The target is an HPt domain-containing protein from Bacteroidota.

Target sequence: MGYRYLNADWVAMMSQDDRELLQDLYNLFSEQCGRLTEFLAQIPKTPPIDSQAANALADLLHKTRGSASSLGIQHIPDAMRALEAEVRSGAAWDSVVSTLHALHSQLNEALGEFRNYIEAQAGR

Starting binder sequence: MSLEKIFKYYEKLQKAAIEFYEKNPKITEEELENMLENAYNVFEELVKIWEEEQKKKGGGGKKN

The predicted pose of the binder on its target:
């Protein structure tokens, strides 16, 4: 069965059956996605947002993109890079929030795919 | 997690990026550079987690 986001060939080549590596990388990615969830829960729907919050979001997007890419997650990292650039350039907050909710939903789906990959390896 | 393991994970990610580049003619040199940058970002985050764990083990003013 194919994955929507996960490049299974990359994961297999990268991990070489090192299940501890896969679990540790999953835990890192999961924590970063969790920080994004907390950011979304704390943001007013109609700010102005101060520059500190914008920089924090941009930094979180950058780090989460790196982890997602290293885990073989496809498509989402390009969208994250684009949103990071929009945040740093001062794009309208309602647009940023709308895009971020969509990305957050996609990241959660990707997390599920990676978890399923790990469980399938353990079941062999 | 030990620093030795974190360096080993970084090495594995670097080697995987290079091997993927070599096996996939559609992958550009720029894409390889991005993959290596992403590997470094993972390495940095793991080191940060390791540093936080050392503080909890009493290595930095922990109060236990």
């Amino acid at each position: 069965m194919g994955y929507r986001y996960l490049n299974a060939d990359w994961v297999a080549m990268m991990s070489q059956d090192d299940r501890e590596l896969l679990q540790d990388l999953y835990n890192l990615f999961s924590e970063q996605c969790g920080r994004l969830t907390e950011f979304l829960a704390q943001i007013p729907k109609t700010p102005p947002i101060d520059s500190q919050a914008a920089n924090a979001l941009a930094d979180l997007l950058h780090k989460t993109r790196g982890s997602a890419s290293s885990l073989g997650i496809q498509h989402i990292p390009d969208a994250m890079r684009a949103l990071e650039a929009e945040v740093r350039s001062g794009a309208a907050w309602d647009s940023v929030v709308s895009t971020l909710h969509a990305l957050h939903s996609q990241l959660n789906e990707a997390l599920g795919e990676f978890r399923n990959y790990i469980e399938a390896q353990a079941g062999r | 997690m030990s620093l030795e393991k974190i360096f080993k994970y970084y090495e594995k990610l670097q080697k995987a990026a290079i091997e993927f580049y070599e096996k996939n003619p559609k992958i550009t040199e720029e894409e390889l550079e991005n993959m290596l940058e992403n590997a470094y970002n993972v390495f940095e985050e793991l080191v940060k987690i390791w540093e936080e764990e050392q503080k909890k083990k009493g290595g930095g003013g922990k109060k236990n």

All structures and effects described here are computed, and none rests on a binding measurement.

## Round 1: K12R/N38D/I49K

K12R/N38D/I49K is predicted to be advantageous and becomes the reference. Binder R12 keeps the lysine's salt bridge to target D18, while adding contact with M14 and L21 and a hydrogen bond to the S15 backbone. On the binder's second helix, D38 turns a hydrogen bond with target R65 into a salt bridge. K49 pairs with target E31, where isoleucine only grazed L28. Better charge matching probably helps, although the individual contributions cannot be separated.

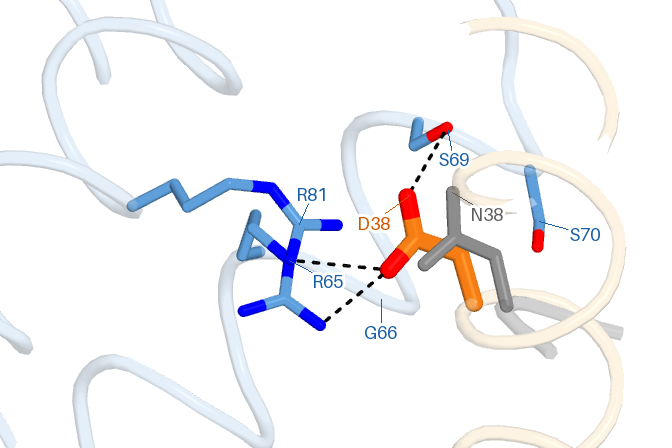
N38D is shown with the old side chain in gray, the new one in orange, and target R65, G66, S69, S70 and R81 in blue. Each close-up shows one of several predicted models, with close polar atoms joined by dashes; the description keeps to bonds found in a majority of the models.

## Round 2: K8V/R12K/E19D

K8V/R12K/E19D is predicted to be tolerated, ranking about level with the reference, which is retained. V8 gives up a salt bridge to target D18, and the shorter D19 hardly reaches target M13. K12 loses the contacts with target M14 and S15 but still pairs with D18, which may explain why the neighboring charge can be spared.

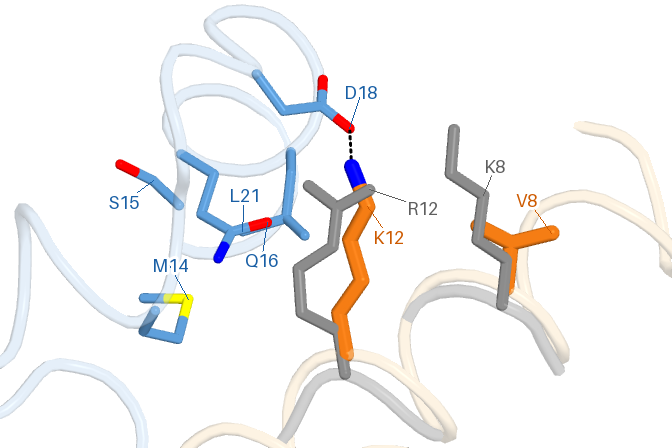
R12K and K8V are shown near target M14, S15, Q16, D18 and L21.

## Round 3: R12L/F20L/E45V

With R12L/F20L/E45V, the modelled interface deteriorates. L12 can form neither the salt bridge to target D18 nor the hydrogen bond to S15. V45 still meets target L28 but loses the pairing with K63, and L20 keeps target W10 while losing M13. Removing a charged partner from each binder helix is a plausible cause.

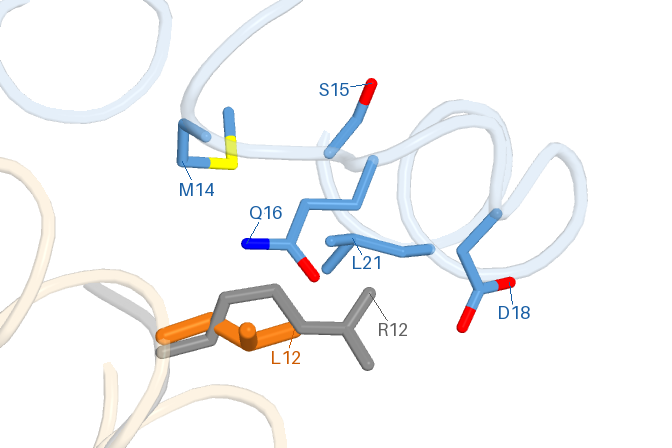
R12L is shown near target M14, S15, Q16, D18 and L21.

## Round 4: V42I

V42I alone comes out behind in the prediction. The larger side chain rests against target S67 and S70, which valine only brushed. Elsewhere, binder R12, L13 and N34 lose contacts with target M14, S70 and R81, respectively. In this background, the closer local fit appears to come at the expense of other parts of the interface.

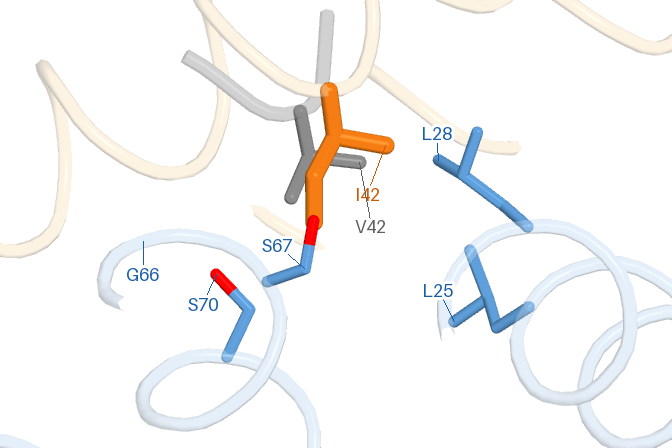
V42I is shown with target L25, L28, G66, S67 and S70.

## Round 5: D38Q/A39H/E45Y

D38Q/A39H/E45Y is computed to be strongly unfavorable. Q38 stays against target G66 but loses the bonds to R65 and S69. Y45 retains target L28 without the salt bridge to K63, and H39 presses against target S70. The binder shifts, and its Y9 leaves target D24. Neutralizing the acids that face the target's basic residues probably contributes, as may the added bulk at position 39.

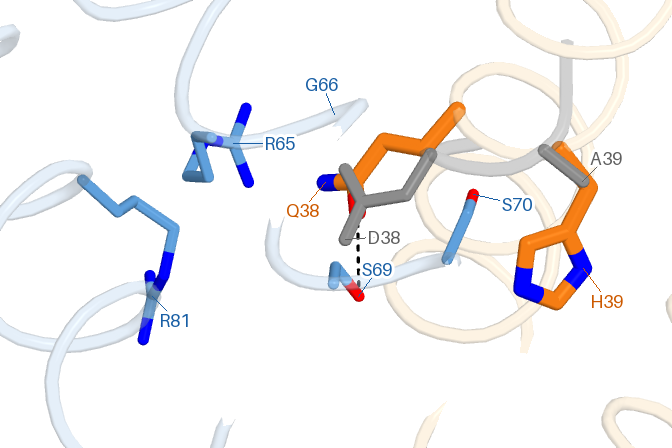
D38Q and A39H are shown with target R65, G66, S69, S70 and R81.

## Round 6: F20I

F20I ranks better and is carried forward as the new reference. Near the end of the binder's first helix, isoleucine keeps the contact with target W10 but gives up M13. Other contacts rearrange: binder K5 gains a salt bridge to target D18, Y9 trades target D24 for M14, and R12 loses its hydrogen bond to target S15. The smaller, branched side chain may let the whole helix settle more favorably.

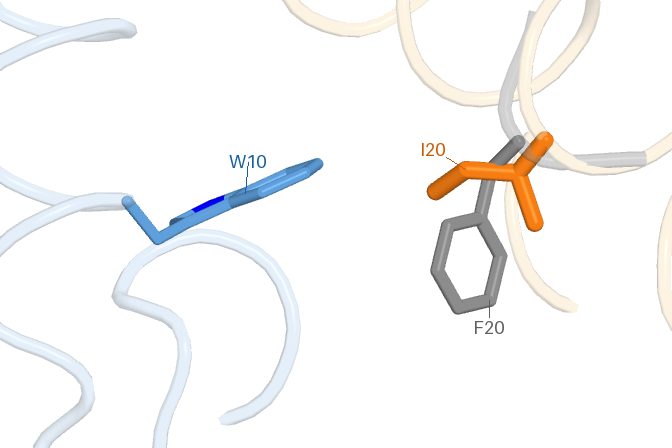
F20I is shown beside target W10, with the old binder laid onto the new pose.

## Round 7: L13I/E37K/A39L

L13I/E37K/A39L is predicted to be severely damaging. No reliable binding arrangement emerges, so only the former contacts offer clues. Binder L13 lies against target W10, M14 and S70, a fit that isoleucine might disturb. E37 bonds to target H62 and R65, and lysine there would face a like charge. L39 adds bulk next to target S70.

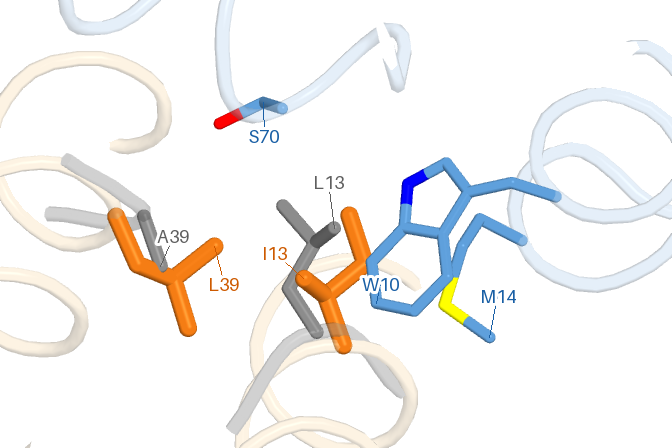
L13I and A39L are shown near target W10, M14 and S70, with the variant laid onto the earlier design's pose.

## Round 8: K5G/R12K/D38E

The prediction puts K5G/R12K/D38E far behind the reference. G5 loses the salt bridges to target D18 and E20, and glycine also tends to destabilize helices. K12 keeps target M14, but its hydrogen bond moves to the M13 backbone. E38 preserves the pairing with target R65 yet loses the hydrogen bonds to S69 and S70, suggesting that length matters here as well as charge.

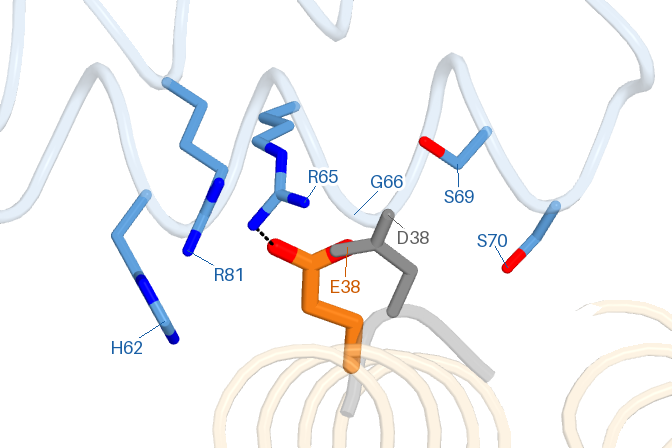
D38E is shown with target H62, R65, G66, S69, S70 and R81.

## Round 9: A16L/N34Q/L46V

A16L/N34Q/L46V ranks far worse, and the model cannot place the binder with confidence. In the reference, the small A16 sits against target W10 and M14, where leucine may not fit. Valine could fall short of the target D24, L25 and L28 surface covered by L46, while Q34 lengthens a side chain that touches target R81. Any of these could contribute.

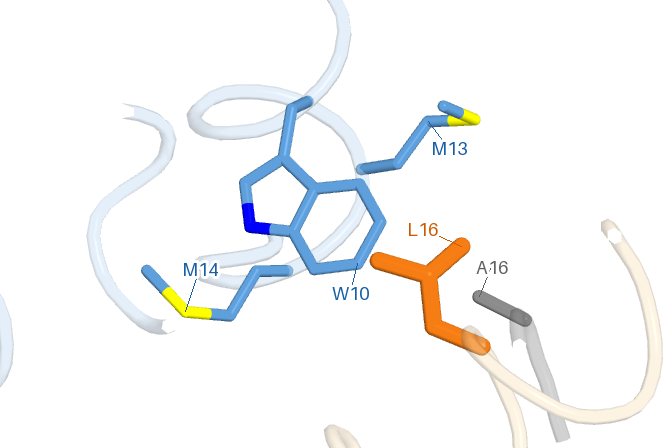
A16L is shown with target W10, M13 and M14.

## Round 10: R12K/D38S/N41D

The modelled interface deteriorates sharply with R12K/D38S/N41D. S38 touches target G66 but loses aspartate's bonds to R65, S69 and S70. D41 drops the hydrogen bond to target H62, and K12 the one to the target M14 backbone. Because R12K was part of a tolerated set in round 2, the second-helix mutations are the likelier cause, although the background has since changed.

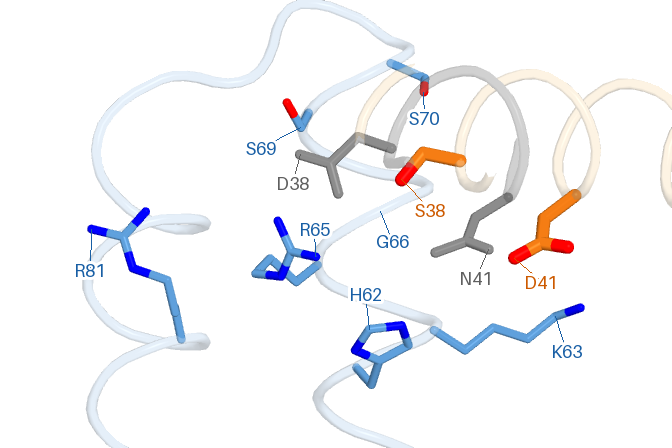
D38S and N41D are shown with target H62, K63, R65, G66, S69, S70 and R81.

## Round 11: N34S/A39W/E44K

N34S/A39W/E44K is computed to be unfavorable. S34 forms a hydrogen bond to target R81, and W39 reaches target W10, S69 and S70, hydrogen bonding to S69. Position 44 makes no lasting contact with either side chain. Meanwhile, binder L13 loses target W10 and binder E37 loses target H62, so the tryptophan may be displacing useful contacts as it makes its own.

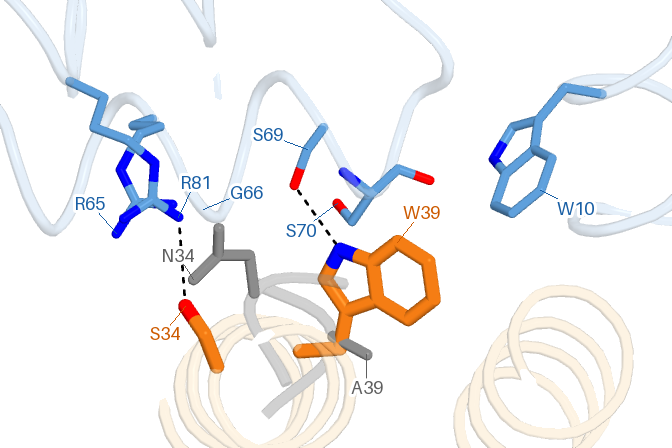
A39W and N34S are shown with target W10, R65, G66, S69, S70 and R81.

## Round 12: Y9E/I20A/E45L

For Y9E/I20A/E45L, the predicted effect is heavily damaging, and the binder's placement becomes uncertain. Y9 normally covers target M14, L21 and L25 and hydrogen bonds to the S70 backbone. Glutamate would put a charge on that largely nonpolar patch. A20 offers less surface to target W10, and L45 cannot form a salt bridge with target K63.

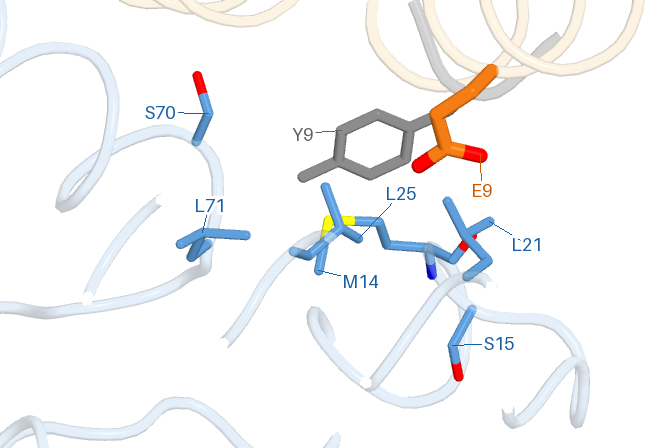
Y9E is shown with target M14, S15, L21, L25, S70 and L71.

## Round 13: D38L/E44K/E45W

D38L/E44K/E45W comes out far behind in the prediction, with no dependable model of the complex. The mutations remove the acids paired with target R65 and K63 and add a positive charge to the same binder helix. As in round 5, the result is consistent with this side of the target preferring negative partners to bulky neutral ones.

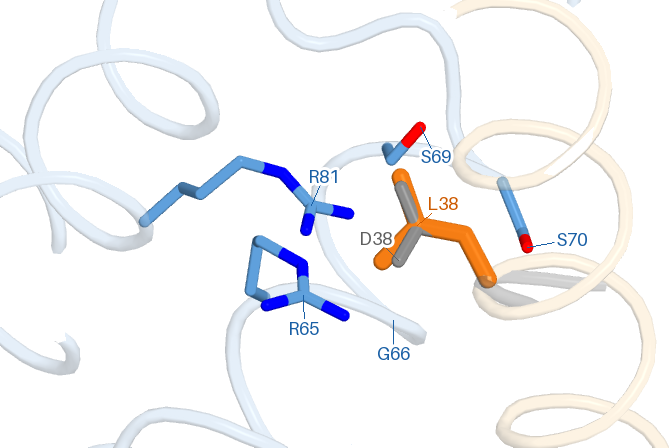
D38L is shown near target R65, G66, S69, S70 and R81, with the variant laid onto the earlier design's pose.

## Round 14: S2K/N41S/V42I

With S2K/N41S/V42I, the modelled interface improves, and this variant becomes the reference. K2 forms a salt bridge to target D24, where serine had no stable contact. S41 gives up the hydrogen bond to target H62, while I42 adds target L28 and L71 to its contacts with S67 and S70. V42I was unfavorable alone in round 4. It may fit better alongside I20 or the smaller S41, or K2 may simply outweigh its cost.

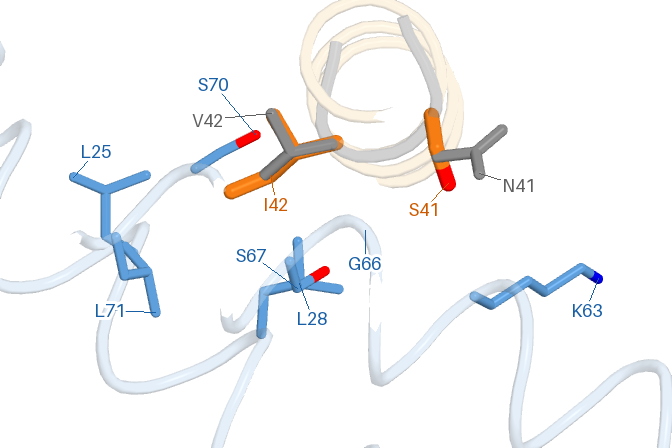
V42I and N41S are shown with target L25, L28, K63, G66, S67, S70 and L71.

## Round 15: K49R

K49R leaves the prediction essentially unchanged and is not carried forward. Arginine preserves the contact with target L28 and the salt bridge to E31, and it also touches N27. Either long, positive side chain appears to suit this position on the binder's second helix.

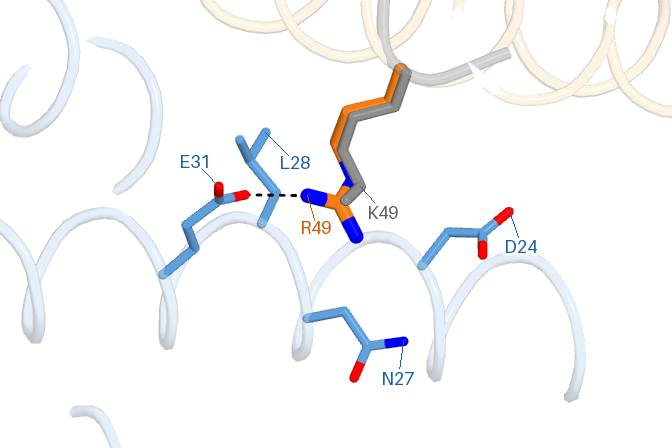
K49R is shown with target D24, N27, L28 and E31.

## Round 16: R12Y/L13Y/E37Y

R12Y/L13Y/E37Y is computed to be highly unfavorable and yields no trustworthy docked structure. The tyrosines replace an arginine bonded to the target M14 backbone, a leucine fitted against target W10, M14 and S70, and a glutamate bonded to target H62. Crowding and lost hydrogen bonds are both possible explanations.

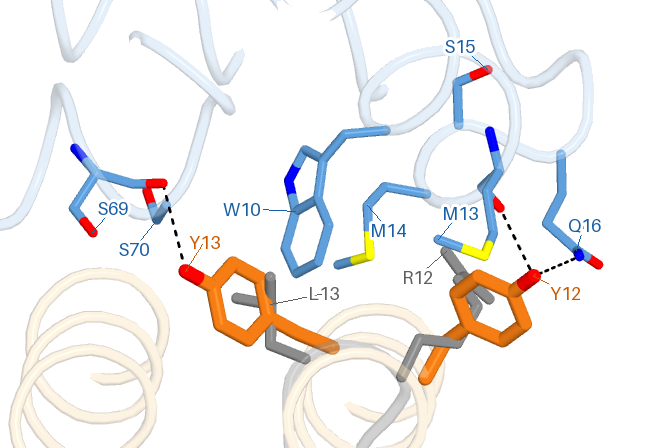
R12Y and L13Y are shown with target W10, M13, M14, S15, Q16, S69 and S70.

## Round 17: K5M

K5M ranks far worse than the reference. Methionine touches target D18 and L21 but cannot replace lysine's salt bridges to D18 and E20. Binder E37 also loses its hydrogen bond to target H62. Since methionine is similar to lysine in length, this single mutation points to the positive charge as the important feature, in agreement with the K5G variant in round 8.

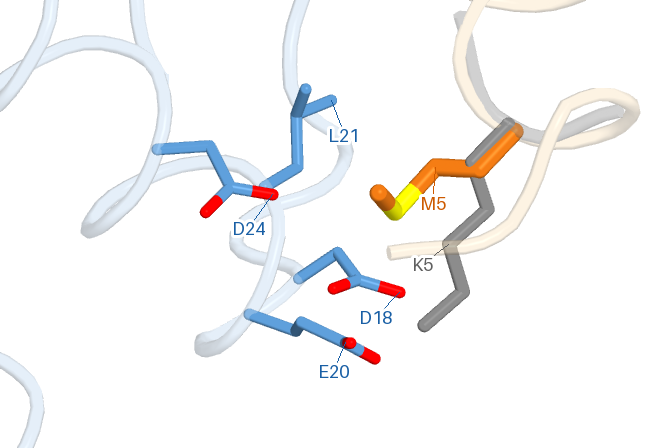
K5M is shown with target D18, E20, L21 and D24.

## Round 18: Y9F/I20D/L46Y

Y9F/I20D/L46Y is predicted to be damaging. F9 keeps the contacts with target M14, L21 and L25, and Y46 extends to target L21 and D24, hydrogen bonding to the latter. However, D20 makes little contact with target W10, and binder I42 loses target L28. A charge beside the tryptophan, or crowding by Y46, could account for the decline.

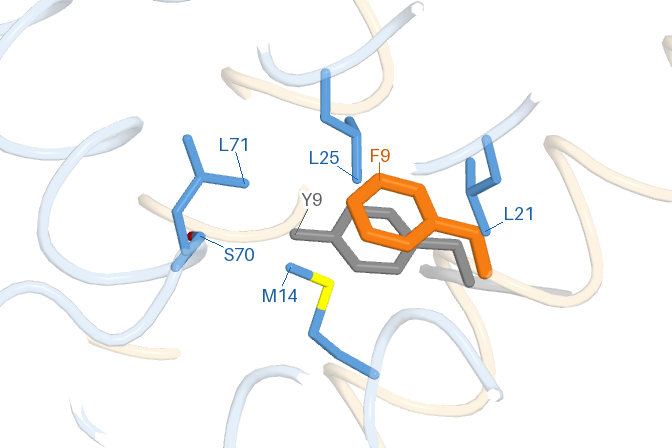
Y9F is shown with target M14, L21, L25, S70 and L71.

## Final design and target preferences

The best design is the round 14 variant, which carries S2K/K12R/F20I/N38D/N41S/V42I/I49K and ranks far better than the start, with a confidently predicted interface.

Final binder sequence: MKLEKIFKYYERLQKAAIEIYEKNPKITEEELENMLEDAYSIFEELVKKWEEEQKKKGGGGKKN

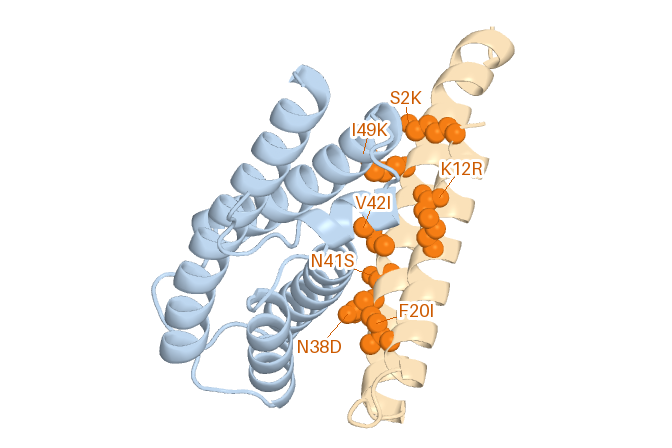
The final complex is shown with the target in pale blue, the binder in pale orange, and side chains that differ from the start as orange spheres.

The predictions favor a nonpolar center flanked by complementary charges. On the binder's first helix, they favor an aromatic residue at position 9 against target M14, L21 and L25, with L13, a small A16 and I20 around target W10. On the second, I42 and L46 cover the region around target L28, although the value of I42 depends on context. Of these choices, only isoleucine over phenylalanine at position 20 shows a benefit in isolation.

Positive binder residues suit the target's acids. The clearest case is K5, facing target D18 and E20. K2 pairs with target D24, and lysine or arginine at position 49 pairs with target E31. R12 hydrogen bonds to the target backbone. Opposite target R65 and K63, the predictions favor binder D38 and E45, with the short aspartate also bonding to target S69 and S70. Binder E37 supplies a hydrogen bond to target H62.

The predictions disfavor removing the charge at binder positions 5, 38 or 45, enlarging positions 13, 16 or 39, and placing acids at positions 9 or 20. Apart from position 5, these cautions rest on combined mutations. Added contact alone is a poor guide, since larger side chains repeatedly gain local contacts while the modelled interface as a whole deteriorates.